Side-chain replacements in a nanobody against a Streptomyces DUF6881 protein

The target is a DUF6881 domain-containing protein from Streptomyces. The site combines aromatic side chains on its strands with a long, partly nonpolar loop and an adjoining acidic helix.

Target sequence: MERAKFVEYWKVDWLHDFQNEPTRFYSEIGHDGYEVRKIQHYRDGRRLKADEFHESAEIGLSEIPVGAIEDVASQPDFAACLINREEFEQAWQSASWSTGVSGSPSKET

Starting nanobody: EVQLVESGGGLVQPGGSLTLSCAASGFTFSNYFMAWYRQAPGKKRELVAGIHPTGRTFYADSVKGRFTISRDNAKNSVYLQMNSLRAEDTAVYYCAAQSYISILLGRGDPYWGQGTLVTVSS

In silico complex, binder last:
Amino acid sequence: MERAKFVEYWKVDWLHDFQNEPTRFYSEIGHDGYEVRKIQHYRDGRRLKADEFHESAEIGLSEIPVGAIEDVASQPDFAACLINREEFEQAWQSASWSTGVSGSPSKET
Amino acid sequence: EVQLVESGGGLVQPGGSLTLSCAASGFTFSNYFMAWYRQAPGKKRELVAGIHPTGRTFYADSVKGRFTISRDNAKNSVYLQMNSLRAEDTAVYYCAAQSYISILLGRGDPYWGQGTLVTVSS
Repeated sequence: MERAKFVEYWKVDWLHDFQNEPTRFYSEIGHDGYEVRKIQHYRDGRRLKADEFHESAEIGLSEIPVGAIEDVASQPDFAACLINREEFEQAWQSASWSTGVSGSPSKET
Repeated sequence: EVQLVESGGGLVQPGGSLTLSCAASGFTFSNYFMAWYRQAPGKKRELVAGIHPTGRTFYADSVKGRFTISRDNAKNSVYLQMNSLRAEDTAVYYCAAQSYISILLGRGDPYWGQGTLVTVSS
């Protein structure tokens, strides 16, 4: 049976002591397991976003399928849960494009 | 030291079958995404099939129904069964391993094997 097309939305927390690496990811995952949009939150309060057309050295979409949320949740130092579209979109609206991408710089916070 | 050693490549007629193997060492194999990529002359390397630690698989559309990836964590090995081979499957096939940190960050190269050549005679 062909499944109806849909996306999943993930919230992933990464526990670590690195100062300049993200501590939280929000991801929009297509049914093929590839990322469509991504948001990264940092310890210093930065919230960066990326999509297919707006990637940078700081944030980019995975070039491989990220799998199912259970694959991430099974990794040490990660916590992952499904979220709804509304929570994802709120995080998306509050995020900024990274340096070197085109877009709407007046709303990058 | 990380090592990924591919084997099983060779010359095969269209419609034939081959099994590729990759033996891995130097990392916690059961925690890594394992994959086969291929690169034909003059083309970019492309993901062919992948298998996550939980056993969930992924296949490129061009190989679905013909190729099967599997892993054996006790032997630190990943396999690619290739059936119904076509001329366009001719390529060097590479075993790859990638951590979930690298996947989630969207950066950092996989570990790569040396490659094994598959030639499908047209």

All structures and outcomes here come from computation rather than experiment. Residues are numbered sequentially along each chain, without an antibody scheme.

At the start, the binder's CDR3 covers target Trp14, Phe25 and Phe78, while CDR2 follows the target loop from Pro65 to Asp71 in the helix. Every replacement is made in the incumbent, the best binder so far, beginning with the starting nanobody.

Is the T54V, R56E, F58Y mutant predicted to be a stronger or weaker binder than the incumbent?

Result: Neither, so the incumbent stays. Binder Val54 lacks threonine's hydroxyl but hydrogen-bonds to target Asp71 through its backbone. Binder Glu56 keeps target Gly67 while losing Ala68, and the ring at 58 still rests on target Pro65. These positions appear fairly tolerant.

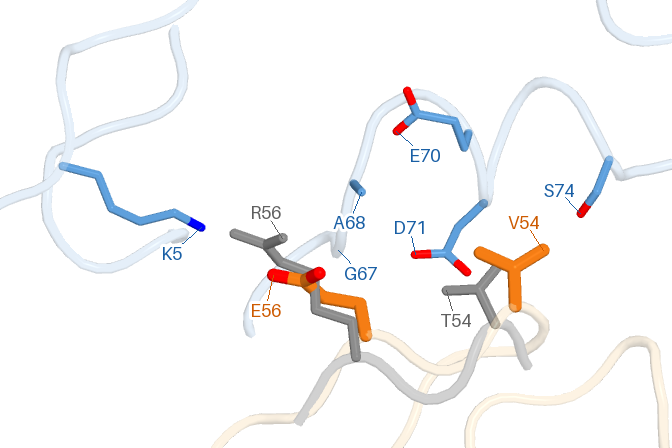
R56E and T54V near target Gly67, Ala68 and Asp71, with old side chains gray, new ones orange and target residues blue. In every panel, a dashed line is a polar contact in that particular model; the text follows the consensus of the predictions, so the two can differ.

Where does the F33K, L104S mutant land in predicted binding relative to the incumbent?

Result: Far below it. Binder Phe33 lies against target Ile64, and binder Leu104 against target Phe25 and Phe78. The mutant cannot be placed reliably, so its contacts are unknown, but polar side chains plausibly suit neither greasy patch.

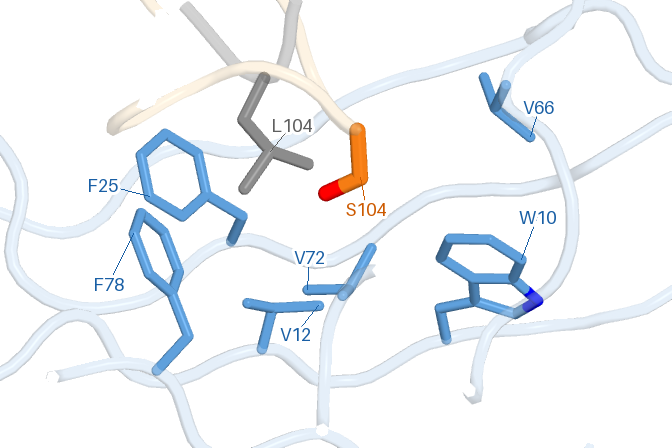
L104S near target Phe25, Val72 and Phe78.

What happens to modelled binding with H52N, L105I and G106Y?

Result: It likely goes down. In the incumbent, His52 hydrogen-bonds to the backbone of target Pro65, Leu105 meets target Trp14, Pro22 and Phe25, and Gly106 only grazes the surface. The mutant's position on the target is too uncertain to show what is lost.

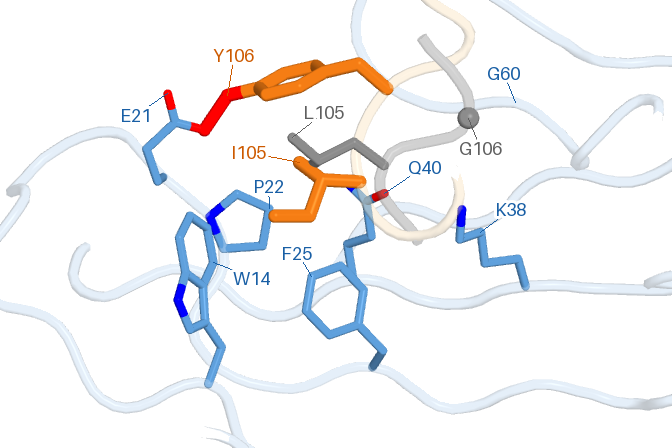
L105I and G106Y near target Trp14, Phe25 and Lys38.

True or false: H52V, Y100Q and L105T would boost predicted affinity.

Result: False; it goes down. Binder Val52 cannot supply histidine's hydrogen bond, and the shorter Thr105 loses target Pro22. Binder Gln100 gives up target Asp71 but reaches Phe78 and hydrogen-bonds to Gln75, apparently too little compensation.

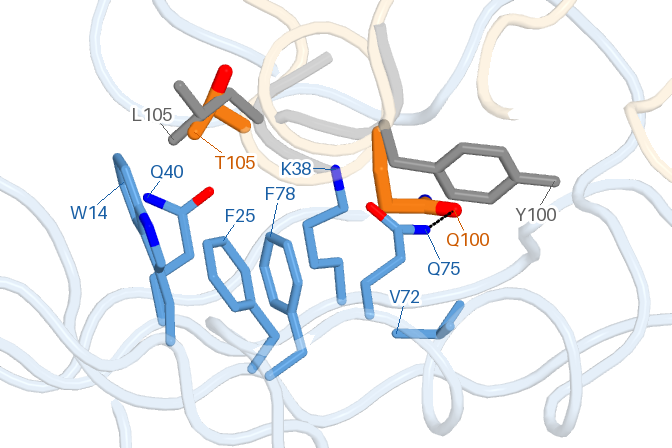
L105T and Y100Q near target Trp14, Phe25 and Gln75.

Does computed binding survive I103L and G106Y intact?

Result: No, it weakens. Binder Ile103 spans target Ile64 and Val66, whereas the differently branched leucine reaches only Ile64. Binder Tyr106 adds bulk without finding a lasting partner. Either could be responsible.

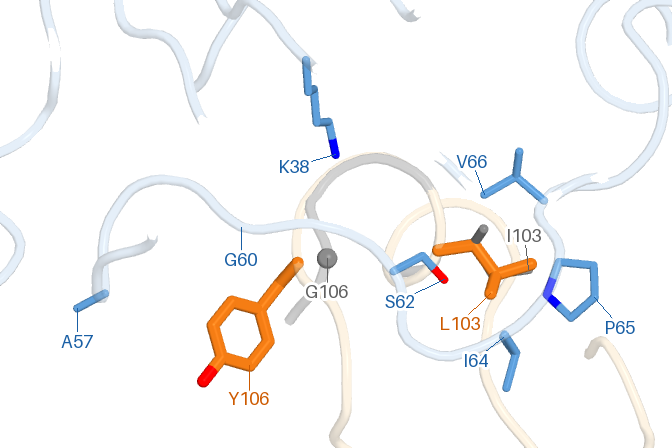
I103L and G106Y near target Ser62, Ile64 and Val66.

Is the F33Y, T54E, I101M mutant expected to bind more strongly or more weakly than the incumbent?

Result: More weakly. Binder Glu54 loses threonine's hydrogen bond and packing with target Asp71, perhaps because the two acids repel. Binder Met101 keeps target Trp14 but loses Phe78, while the ring at 33 stays on target Ile64.

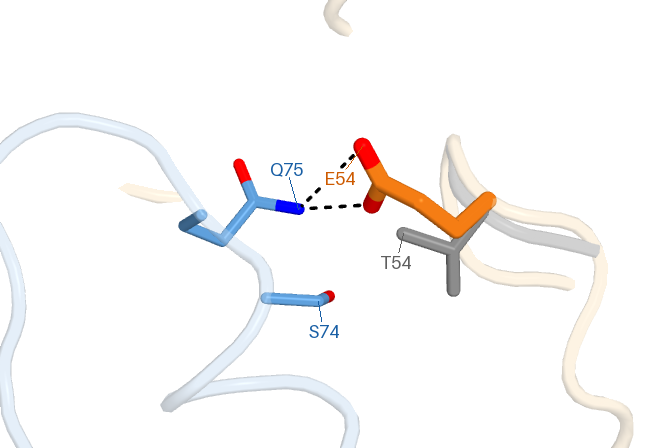
T54E near target Ser74 and Gln75, with the old binder overlaid on the new pose.

Where do the predictions place the F33I, Y100L, L105F mutant relative to the incumbent?

Result: Below it. Binder Ile33 retains target Ile64, but Leu100 loses target Val72 and Gln75. Binder Phe105 trades target Trp14 and Pro22 for Phe78. The binder's Thr54 also leaves target Asp71 and its Leu104 leaves target Phe25, suggesting a wider disturbance.

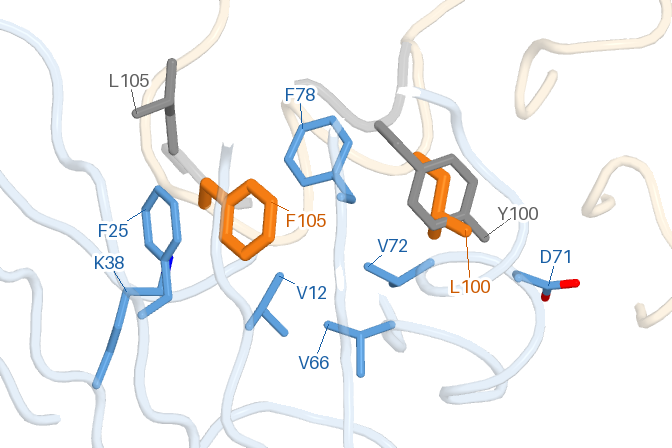
L105F and Y100L near target Phe25, Asp71 and Phe78.

What happens to predicted binding with N31Y and Y100M?

Result: It likely goes up, and this mutant becomes the incumbent. Where binder Asn31 only brushes target Gln75, Tyr31 lies against Gln75 and Pro76 and bonds to Gln75 through its backbone. Binder Met100 keeps target Asp71 and Gln75 but loses Val72. Binder His52, Pro53 and Thr54 all gain packing, so a closer CDR2 fit may contribute.

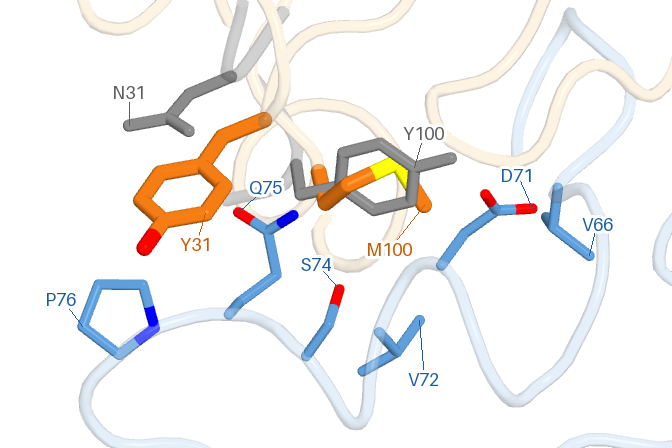
Y100M and N31Y near target Asp71, Gln75 and Pro76.

True or false: H52V and P53S would raise modelled affinity.

Result: False; it falls sharply. The incumbent's His52 hydrogen-bonds to the target backbone at both Pro65 and Gly67, whereas valine merely touches Gly67. Binder Ser53 exchanges proline's packing on target Asp71 for a hydrogen bond, which seems unable to cover the loss.

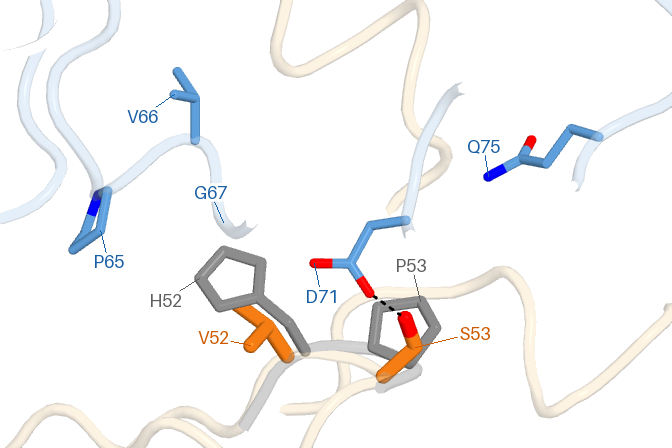
H52V and P53S near target Pro65, Gly67 and Asp71.

Does predicted binding survive Y31N, Q98I and G108P intact?

Result: Yes, and it improves, making this the incumbent. Binder Ile98 and Pro108 both settle against target Ile64, which glutamine and glycine hardly engaged, so fuller burial of that nonpolar side chain is a plausible cause. The restored binder Asn31 loses tyrosine's packing but keeps the backbone hydrogen bond to target Gln75.

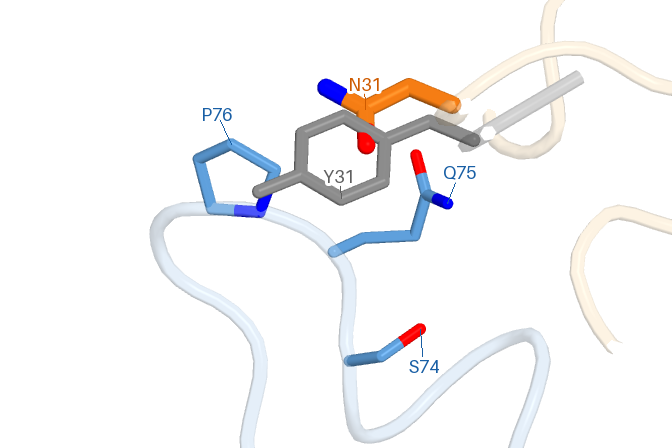
Y31N near target Ser74, Gln75 and Pro76.

Is the R56S, M100N mutant modelled as a stronger or weaker binder than the incumbent?

Result: Much weaker. The short binder Ser56 loses arginine's packing on target Gly67 and Ala68. Binder Asn100 swaps methionine's contact with target Gln75 for a hydrogen bond to the Asp71 backbone, and binder Ile101 leaves target Phe25. Lost packing probably outweighs the new bond.

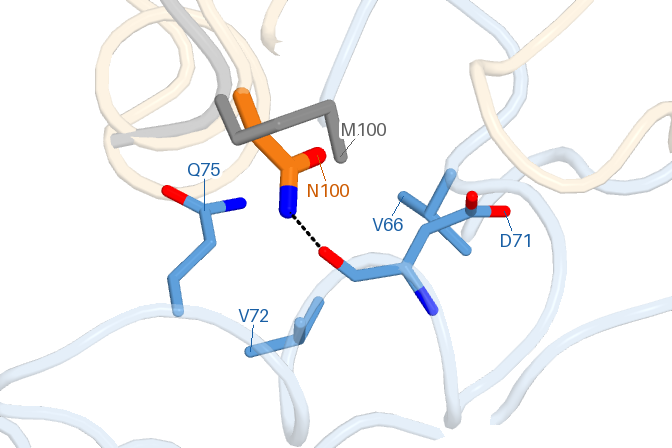
M100N near target Asp71, Val72 and Gln75.

Where does the H52N, P108V mutant land in computed binding relative to the incumbent?

Result: Far below it. Binder Asn52 bonds to target Asp71 instead of the loop backbone, and binder Thr54 loses its side-chain bond and packing there. Binder Val108 gives up proline's contact with target Ile64. Polarity alone seems insufficient to stand in for histidine.

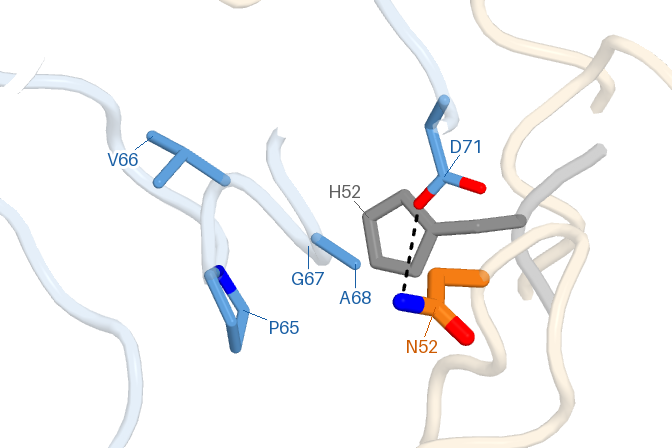
H52N near target Pro65, Gly67 and Asp71.

What is expected to happen to binding with P53M, T54N and L105N?

Result: It likely drops steeply. Binder Met53 loses proline's contact with target Asp71, although Asn54 still hydrogen-bonds to that acid. Binder Asn105 keeps only target Phe25 of leucine's three partners, and an amide is probably a poor match for this nonpolar patch.

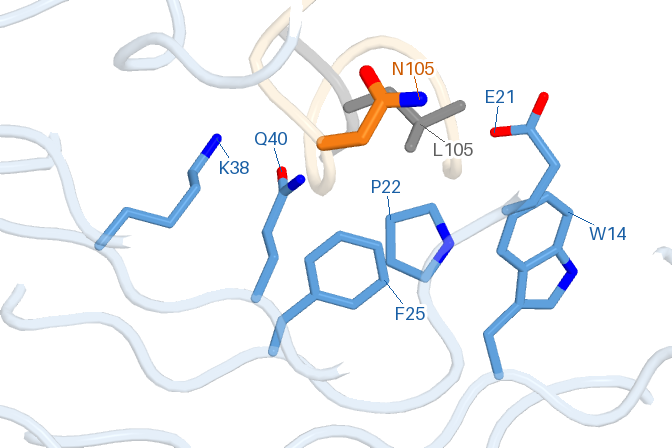
L105N near target Trp14, Pro22 and Phe25.

True or false: H52T, R56I and I103L would boost computed affinity.

Result: False; it goes down. Binder Ile56 preserves arginine's contacts, but Thr52 exchanges both bonds to the target backbone for one to Asp71. Binder Leu103 again misses target Val66, and binder Ile98 and Pro108 slip off target Ile64.

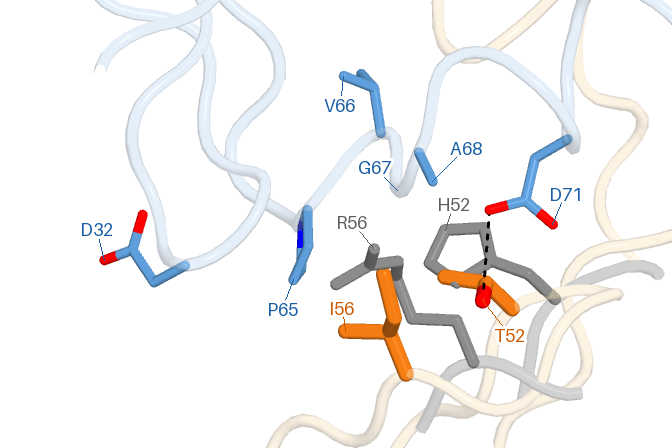
H52T and R56I near target Gly67, Ala68 and Asp71.

Does modelled binding survive F33L and T54N intact?

Result: Yes, about intact, and the incumbent stays. Binder Leu33 only skims target Ile64, while binder Asn54 loses target Glu70 but retains packing and a backbone hydrogen bond with Asp71. The contacts, thinner overall, do not readily explain the level outcome.

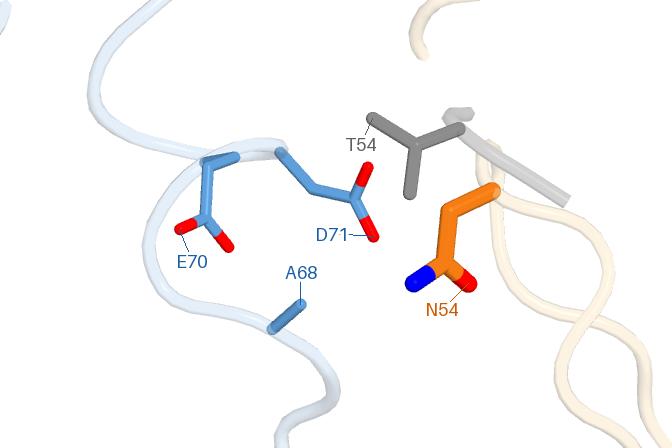
T54N near target Ala68, Glu70 and Asp71.

Is the I101M, G106D mutant predicted to be a stronger or weaker binder than the incumbent?

Result: Stronger, and it becomes the incumbent. Binder Met101 keeps target Trp14 and Phe78 but not Phe25. Binder Asp106 lies against target Gly60, Leu61 and Ser62, a stretch that glycine scarcely reached. That packing may outweigh the like charge of nearby target Glu55, though neither replacement is tested alone.

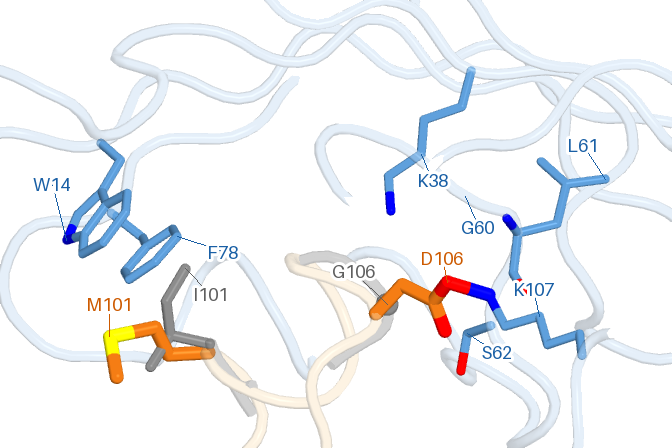
G106D and I101M near target Trp14, Gly60, Ser62 and Phe78.

This mutant is the best overall, carrying Q98I, Y100M, I101M, G106D and G108P. It is predicted to bind far better than the start, with a confidently modelled interface.

Final nanobody: EVQLVESGGGLVQPGGSLTLSCAASGFTFSNYFMAWYRQAPGKKRELVAGIHPTGRTFYADSVKGRFTISRDNAKNSVYLQMNSLRAEDTAVYYCAAISMMSILLDRPDPYWGQGTLVTVSS

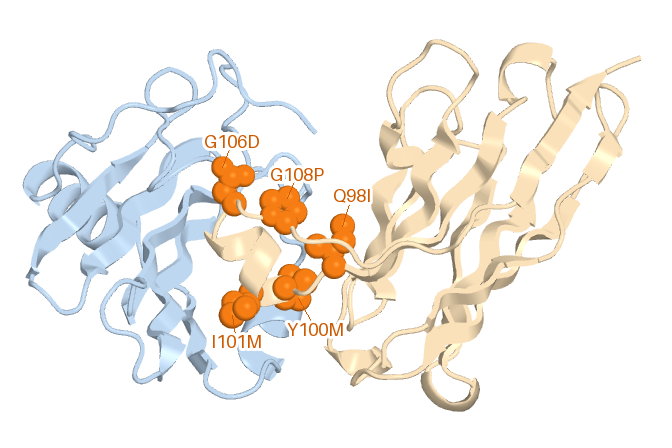
The whole final complex, with the target pale blue, the binder pale orange and side chains that differ from the start as orange spheres.

Because replacements come in groups, preferences at single positions are inferences. The predictions favor a largely nonpolar CDR3: Met101, Leu104 and Leu105 over the target's aromatic patch, Met100 against target Val66 and Gln75, and Ile98, Ile103 and Pro108 around target Ile64. Alongside these, binder Asp106 fits against the target loop and binder Arg107 forms a salt bridge with target Glu21. In CDR2 they favor His52, bonded to the target backbone, and a small neutral residue at 54 beside target Asp71. Binder positions 33, 56 and 58 allow some variation.

The predictions argue against replacing binder His52 or Leu105, since every mutant that does so fares worse. They also disfavor mutants with glutamate at 54, leucine at 103, tyrosine at 106, or small polar residues at 100 and 104. On this surface, a new hydrogen bond seldom appears to repay lost packing.